# Substitutions in a minibinder against a Moritella DUF4440 protein

The starting design was a 64-residue minibinder whose second and third helices lay across the β-strands of its target, a DUF4440 domain-containing protein from Moritella. Every structure and effect described here was predicted by computation, with nothing measured in a laboratory.

Target sequence: MNHLDKSEAGLIDSFKLREEIVLHTDFSQSPILLDDFLHPDLFEISPIGTYTSRSEIVAWLLAKSPMQRWCLTHFKVVELATDTMLVCYQANSINDGKVKETGSLRSSIWHFNNQKWRLRFHQATKN

Starting binder sequence: MTREERDELFNLALEVLREAGSSGIYPLLEIIIKQGEKHSPEKAKKALEEVLEFVKEIKKEKEQ

This is the structural model for those sequences.
Amino acid sequence: MNHLDKSEAGLIDSFKLREEIVLHTDFSQSPILLDDFLHPDLFEISPIGTYTSRSEIVAWLLAKSPMQRWCLTHFKVVELATDTMLVCYQANSINDGKVKETGSLRSSIWHFNNQKWRLRFHQATKN
Amino acid sequence: MTREERDELFNLALEVLREAGSSGIYPLLEIIIKQGEKHSPEKAKKALEEVLEFVKEIKKEKEQ
């Protein structure tokens, strides 16, 4: 189903869920499921300003602790085109049930591609 | 996209960089401007305004 609630709250809920799925799902047992969420041309700009390829991003997602959680706040979604959404939020790691005070500012671009919203760009900067 | 529209987007991006206090967010701003060039300068402008508000909100919250 391609139904997307276009209200501001509906877009926030939808893309917050997508960000949480990518960050929190343990893909190590079924890595091919990442193809549903990651655009083939996905890239990231690292906190030090370097280019990170899709394969490097996948390697990171598969290697991270499956128990690691982040609290996502200050969430914004902005339409760039009918098939392209800008997402911005603050992410703070949760360690031992407590949200760390220091976090990162994150931005993403999601592109509607072959019937699915796929992450096309991500950047994190220290806050 | 007209030169005037591009200048407006660049001026907004500069404002975002000034508010953020660092150049770390610049790659995002460049992408938004390029999307505006390819699709809609009006939507790119609105996106830069929303990013500016986002940065202001984070900055305001950090002030103690």

On helix 2, binder Pro27, Leu28, Ile31 and Ile32 covered a largely hydrophobic patch that included target Ile45, Leu86, Ile109 and Phe121. Helix 3 set Phe54 and Ile58 near target His74 and Leu105. Around them, binder Glu50 and Glu57 formed salt bridges with target Lys76, and binder Lys43 paired with target Glu79.

Each step modified the reference, meaning the best design so far, and its substitutions were carried forward only if they improved on it.

## Step 1: Leu28Ala and Ala47Phe

Leu28Ala with Ala47Phe greatly weakened predicted binding. Binder Leu28 had rested against target Leu86, Ser107 and Phe121, while binder Ala47 grazed target Val78, Leu80 and Leu86. The variant could not be placed reliably. Alanine may have left a hollow at position 28, or phenylalanine may have crowded position 47.

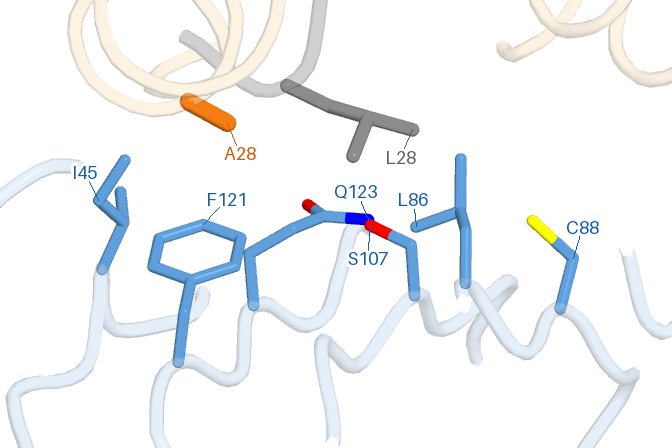
Binder Leu28Ala, with the old side chain in gray and the new in orange, beside target residues including Leu86, Ser107 and Phe121 in blue. The close-ups each come from a single predicted structure, whose polar contacts are dashed; the description keeps to bonds found in a majority of the models.

## Step 2: Glu50Val and Phe54Leu

Introducing Glu50Val and Phe54Leu into helix 3 increased predicted affinity. Binder Val50 gave up the salt bridge but lay against target Lys76 and Val78. Binder Leu54 retained target His74, Lys76, Cys88 and Leu105, losing Tyr89. Elsewhere, binder His39 reached target Ala81, and binder Ile58 left target Leu105. Compact aliphatic side chains may have seated the helix better, although their effects were not separated. This variant became the reference.

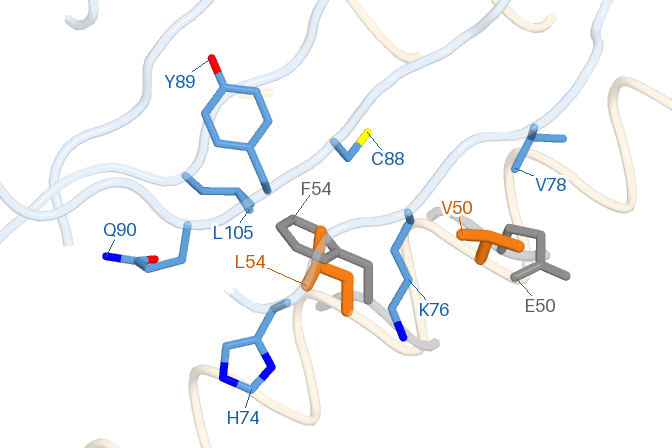
Binder Glu50Val and Phe54Leu with target His74, Lys76, Val78, Cys88 and Leu105.

## Step 3: Leu28Tyr and Lys62Leu

Against the target, the Leu28Tyr/Lys62Leu form was predicted to perform far worse than the reference. No dependable complex emerged. Tyrosine may have been too bulky beside target Leu86 and Ser107, and a leucine side chain could not reproduce the hydrogen bonds from binder Lys62 to the backbone of target Glu101 and Asn127.

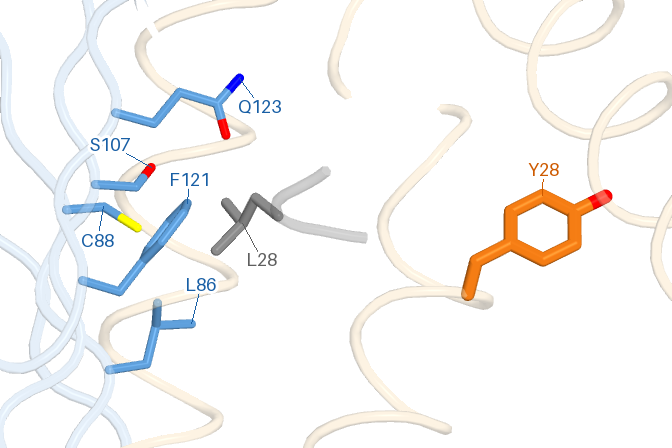
Binder Leu28Tyr, overlaid on the reference pose, near target Leu86, Ser107 and Phe121.

## Step 4: Ile32Met and Glu57Gln

Ile32Met with Glu57Gln sharply weakened modelled binding and left the binder's position uncertain. Binder Ile32 had touched target Leu86, and binder Glu57 had formed a hydrogen bond with target His74 and a salt bridge with Lys76. Losing that charge was a plausible cost, as was replacing a branched side chain with flexible methionine.

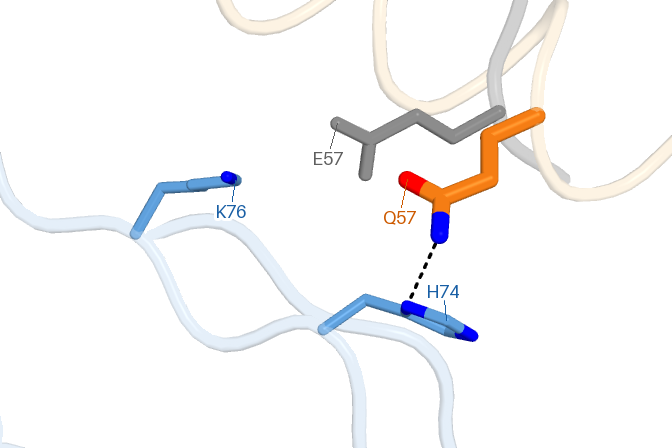
Binder Glu57Gln beside target His74 and Lys76.

## Step 5: Lys46Val and Leu54Ile

Introducing Lys46Val and Leu54Ile greatly decreased computed affinity, and no reliable arrangement was found. Binder Lys46 had only brushed target Val78, whereas binder Leu54 had nestled among target His74, Lys76, Cys88 and Leu105. Both replacements branch at the β-carbon, which may have strained helix 3 or spoiled the fit at position 54.

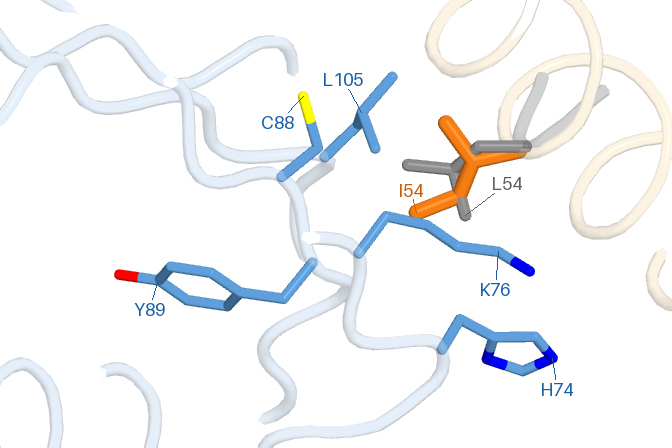
Binder Leu54Ile among target His74, Lys76, Cys88 and Leu105.

## Step 6: Lys43Arg and Leu54Asp

The Lys43Arg/Leu54Asp form fared far worse than the reference in the prediction, with no well-defined placement. Arginine could in principle have preserved the salt bridge from binder position 43 to target Glu79. Aspartate seemed the likelier problem, since it would bring a charge against target Cys88 and Leu105, but it was not tested alone.

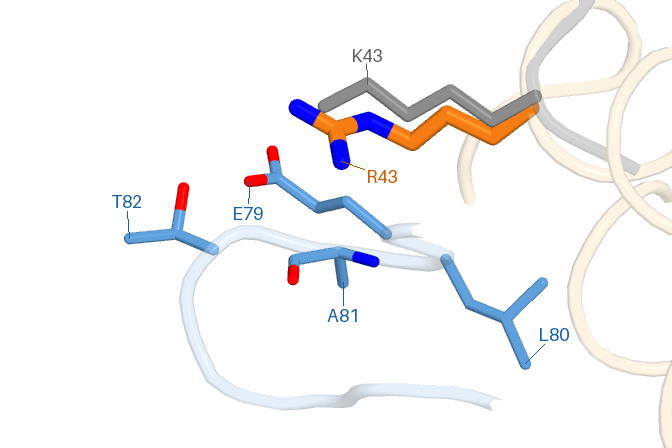
Binder Lys43Arg, overlaid on the reference pose, near target Glu79 and Leu80.

## Step 7: Gln35Arg and Lys62Thr

Gln35Arg with Lys62Thr severely weakened predicted binding, leaving the new contacts unknown. Binder Gln35 had leaned on target Leu80, a nonpolar neighbor that may not have suited arginine. Near the end of helix 3, threonine was probably too short to reach the backbone of target Glu101 and Asn127 as lysine had.

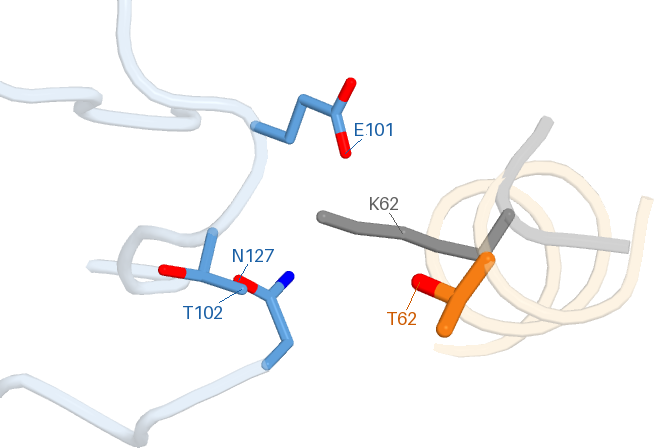
Binder Lys62Thr near target Glu101, Thr102 and Asn127.

## Step 8: Ile31Arg and Val55Ala

Introducing Ile31Arg and Val55Ala greatly decreased expected affinity and gave no trustworthy complex. Binder Ile31 had covered target Ile109 and Phe121, a hydrophobic surface likely to accommodate a charge poorly. Binder Val55 had only skimmed target Leu105, although its shortening could also have contributed.

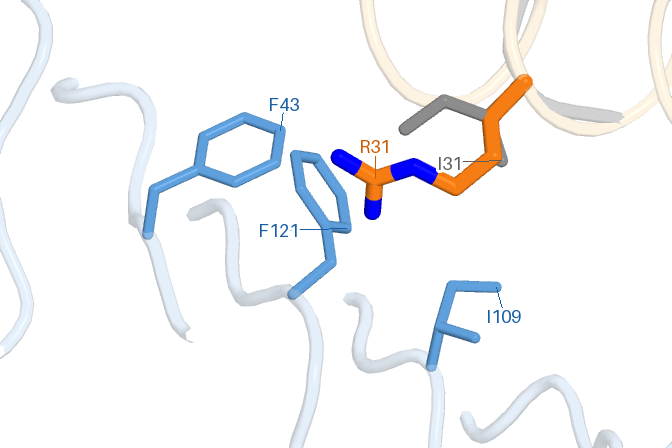
Binder Ile31Arg, overlaid on the reference pose, with target Phe43, Ile109 and Phe121.

## Step 9: Leu28Val and Lys46Ser

The Leu28Val/Lys46Ser form was computed to perform far worse than the reference. Binder Val28 still met target Ser107 but exchanged Leu86 for Phe121, and binder Ser46 lost the marginal contact with target Val78. Because position 46 had offered the interface little, the result suggested that position 28 needed leucine's reach as well as its hydrophobicity.

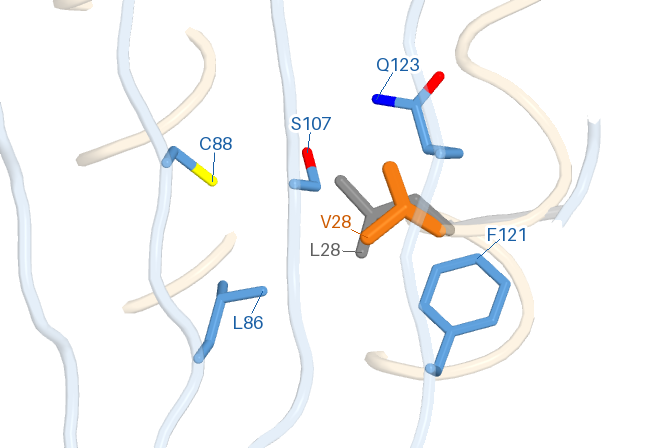
Binder Leu28Val with target Leu86, Ser107 and Phe121.

## Step 10: Ile25Tyr and Pro27Ile

Ile25Tyr with Pro27Ile greatly improved predicted binding. On helix 2, Ile25 had scarcely reached the target, whereas Tyr25 lay against target Gln123 and Thr125. Binder Pro27 had contacted only target Ile45, and isoleucine extended this to Phe43 and Phe121. The tyrosine ring plausibly suited the polar strand surface, while isoleucine buried aromatic surface and restored a backbone amide hydrogen to the helix. Both were carried into the new reference.

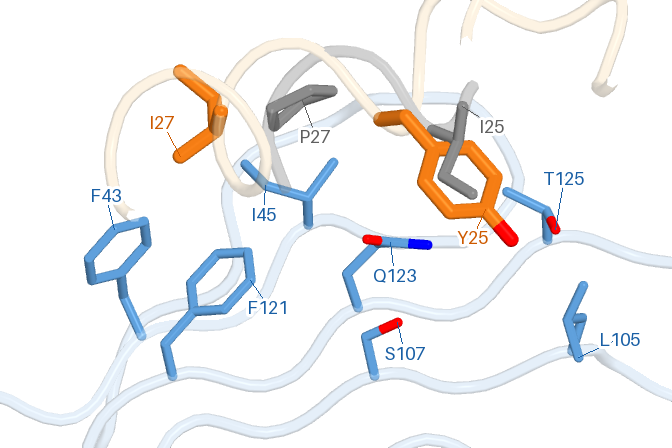
Binder Ile25Tyr and Pro27Ile with target Phe43, Ile45, Phe121, Gln123 and Thr125.

## Step 11: Tyr25Ala and Val55Phe

Introducing Tyr25Ala and Val55Phe decreased modelled affinity. Binder Ala25 lost target Thr125 and hardly reached Gln123. Binder Phe55 engaged target Leu105 more fully than valine had, and binder Ser22 gained a hydrogen bond to target Thr125, but these gains apparently did not make up for the missing tyrosine.

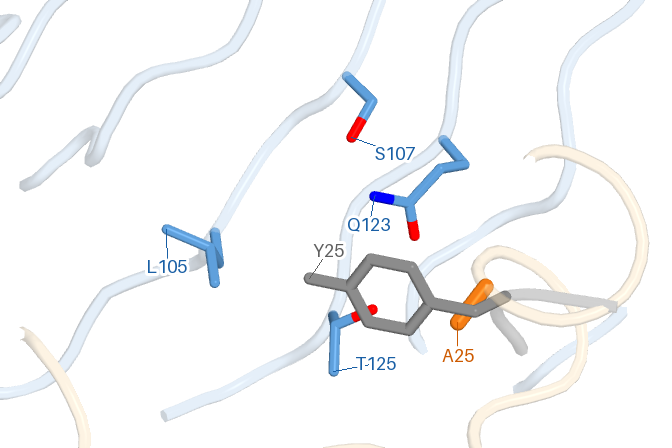
Binder Tyr25Ala beside target Gln123 and Thr125.

## Step 12: Gln35Tyr and Val50Glu

The Gln35Tyr/Val50Glu form was predicted to perform on a par with the reference and was not retained. Binder Tyr35 kept target Leu80, added Ala81 and hydrogen-bonded to Thr84. Binder Glu50 recovered its salt bridge to target Lys76, which also paired with binder Glu53. The new polar contacts may only have repaid the cost of shedding water, or the substitutions may have offset each other.

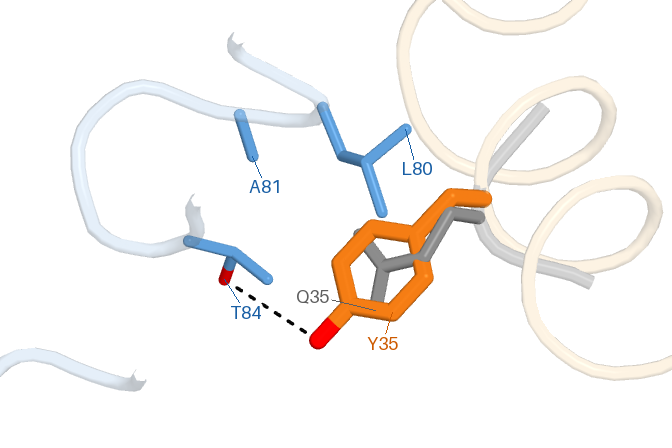
Binder Gln35Tyr beside target Leu80, Ala81 and Thr84.

## Step 13: Leu28Ala and Ile58Leu

Leu28Ala with Ile58Leu greatly weakened computed binding. Binder Ala28 lost target Ser107 and Ile109, touching Phe121 and Gln123, while binder Leu58 preserved the contacts with target His74 and Gln90. Despite gains elsewhere, binder Ile27 lost target Phe43 and Phe121, suggesting that shortening position 28 had disturbed the seating of helix 2.

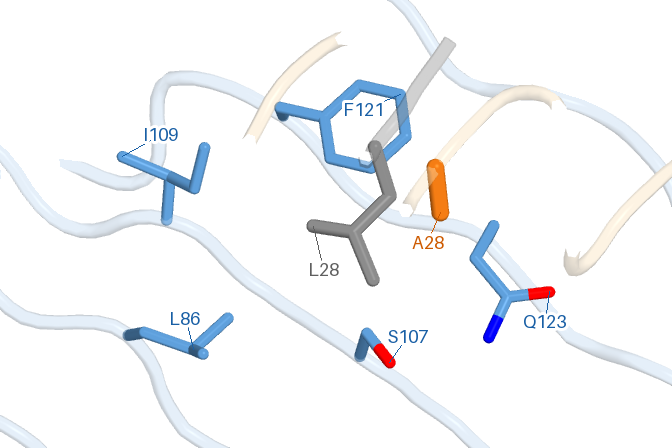
Binder Leu28Ala with target Ser107, Ile109, Phe121 and Gln123.

## Step 14: Leu28Gln and Ile58Gln

Introducing Leu28Gln and Ile58Gln sharply decreased predicted affinity, and the binder had no convincing placement. At position 28, a polar amide was probably a poor match for target Ile109 and Phe121. At position 58, glutamine may have fitted less snugly than isoleucine against target His74 and Gln90.

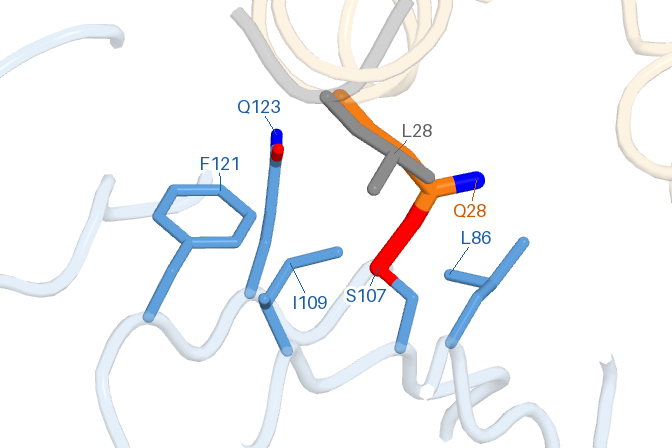
Binder Leu28Gln near target Ser107, Ile109 and Phe121.

## Step 15: Ala47Trp and Ile58Leu

The Ala47Trp/Ile58Leu form performed far worse than the reference in the prediction, and its geometry remained unresolved. Binder Ala47 had sat against target Val78, where an indole ring may have held helix 3 away from the strands. Binder Leu58 had kept isoleucine's contacts in step 13, making tryptophan the stronger suspect.

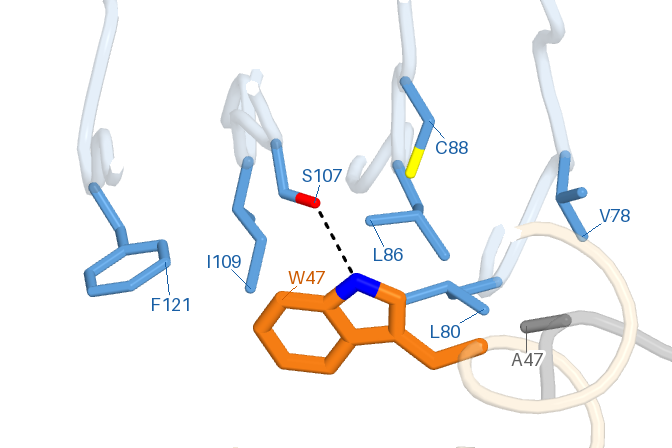
Binder Ala47Trp near target Val78, Leu80 and Leu86.

## Step 16: Glu57Ser and Ile58Met

Glu57Ser with Ile58Met weakened modelled binding. Binder Ser57 made no lasting contact, forfeiting the hydrogen bond to target His74 and the salt bridge to Lys76. Binder Met58 kept target Gln90 but traded His74 for Leu105, and binder Leu54 also lost that histidine. A looser hold around target His74 and Lys76 plausibly explained the decline.

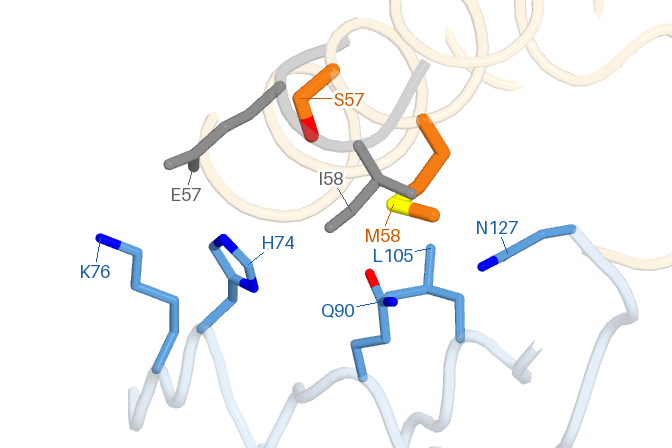
Binder Glu57Ser and Ile58Met with target His74, Lys76, Gln90 and Leu105.

## Step 17: Gln35Thr and Val55Ile

Introducing Gln35Thr and Val55Ile left predicted affinity essentially unchanged, so the reference stood. Binder Thr35 met target Leu80 as glutamine had, binder Ile32 joined it there, and binder Ile55 made fuller contact with target Leu105. Both positions appeared to tolerate modest, uncharged replacements.

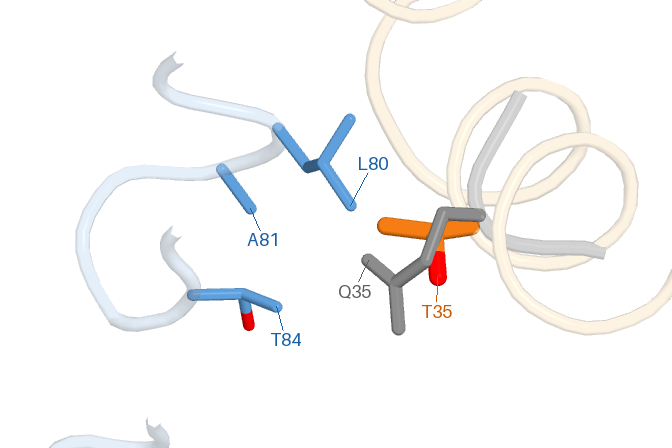
Binder Gln35Thr beside target Leu80, Ala81 and Thr84.

## Step 18: Tyr25Ile and Leu28Ala

The Tyr25Ile/Leu28Ala form was computed to perform far worse than the reference and could not be positioned with confidence. Helix 2 lost both the ring that had covered target Gln123 and Thr125 and the leucine that had met target Ser107, Ile109 and Phe121, probably leaving it poorly anchored.

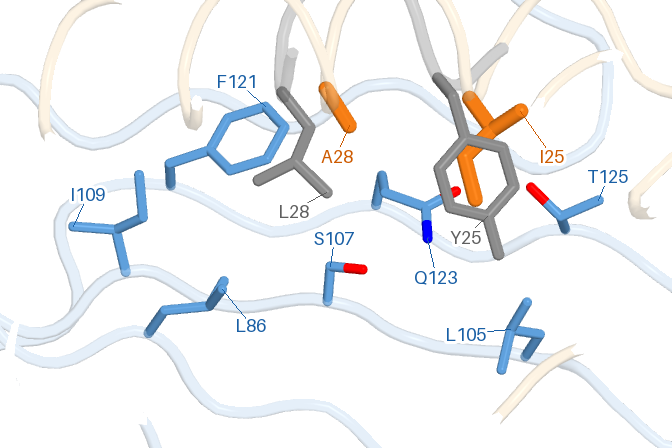
Binder Tyr25Ile and Leu28Ala with target Ser107, Ile109, Phe121, Gln123 and Thr125.

## Step 19: Tyr25Ile and Ile58Ala

Tyr25Ile with Ile58Ala greatly weakened predicted binding. Binder Ile25 lost target Thr125 and only grazed Gln123, while binder Ala58 touched target Leu105 instead of His74 and Gln90. Binder Leu54 and Glu57 also lost packing against target His74. The smaller side chains seemed to have loosened both helices at once.

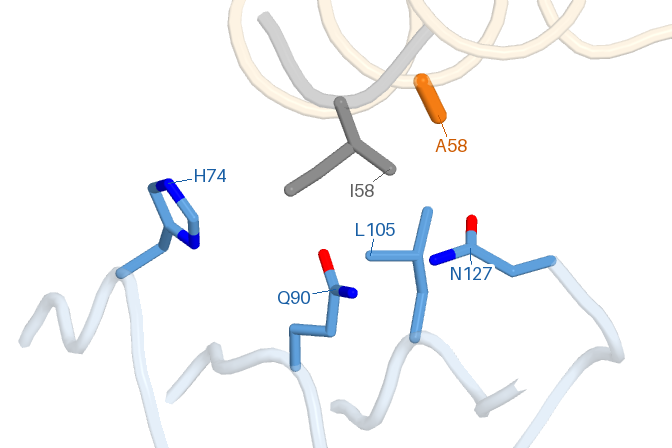
Binder Ile58Ala near target His74, Gln90 and Leu105.

## Final design

The best design was the reference established in step 10. It carried Ile25Tyr, Pro27Ile, Glu50Val and Phe54Leu, had a confidently modelled interface, and was predicted to bind far better than the starting design.

Final binder sequence: MTREERDELFNLALEVLREAGSSGYYILLEIIIKQGEKHSPEKAKKALEVVLELVKEIKKEKEQ

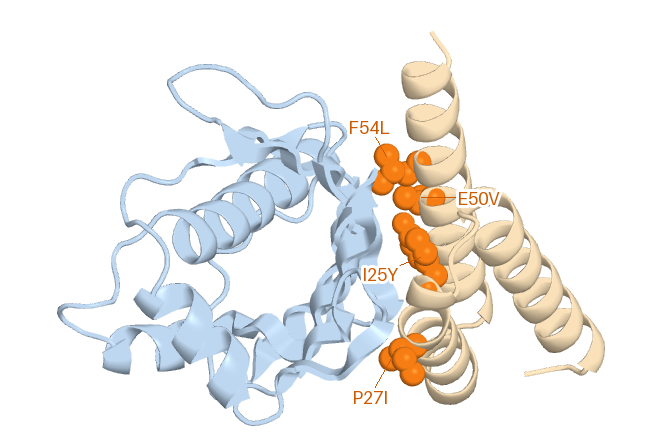
The final complex, with the target in pale blue, the binder in pale orange and the side chains that differ from the start as orange spheres.

## What the predictions favored

On binder helix 2, the predictions favored tyrosine at position 25 over target Gln123 and Thr125, together with aliphatic Ile27, Leu28 and Ile31 over the patch formed by target Phe43, Ile45, Ile109 and Phe121.

On helix 3, they favored a small residue at 47, leucine at 54 and isoleucine at 58, flanked by polar partners for the target: binder Lys43 for target Glu79, binder Glu57 for target His74 and Lys76, and binder Lys62 for the target backbone at Glu101 and Asn127. Binder positions 35, 50 and 55 allowed some variation, although extra contacts there did not assure a gain.

Because substitutions came in pairs, these assignments remained inferences. The most consistent warning was against replacing binder Leu28, since every variant that did so fared far worse, whether the replacement was smaller, aromatic or polar. The predictions also argued against aromatic bulk at binder position 47, charge at 31 or 54, and shortened side chains at 25, 57, 58 or 62.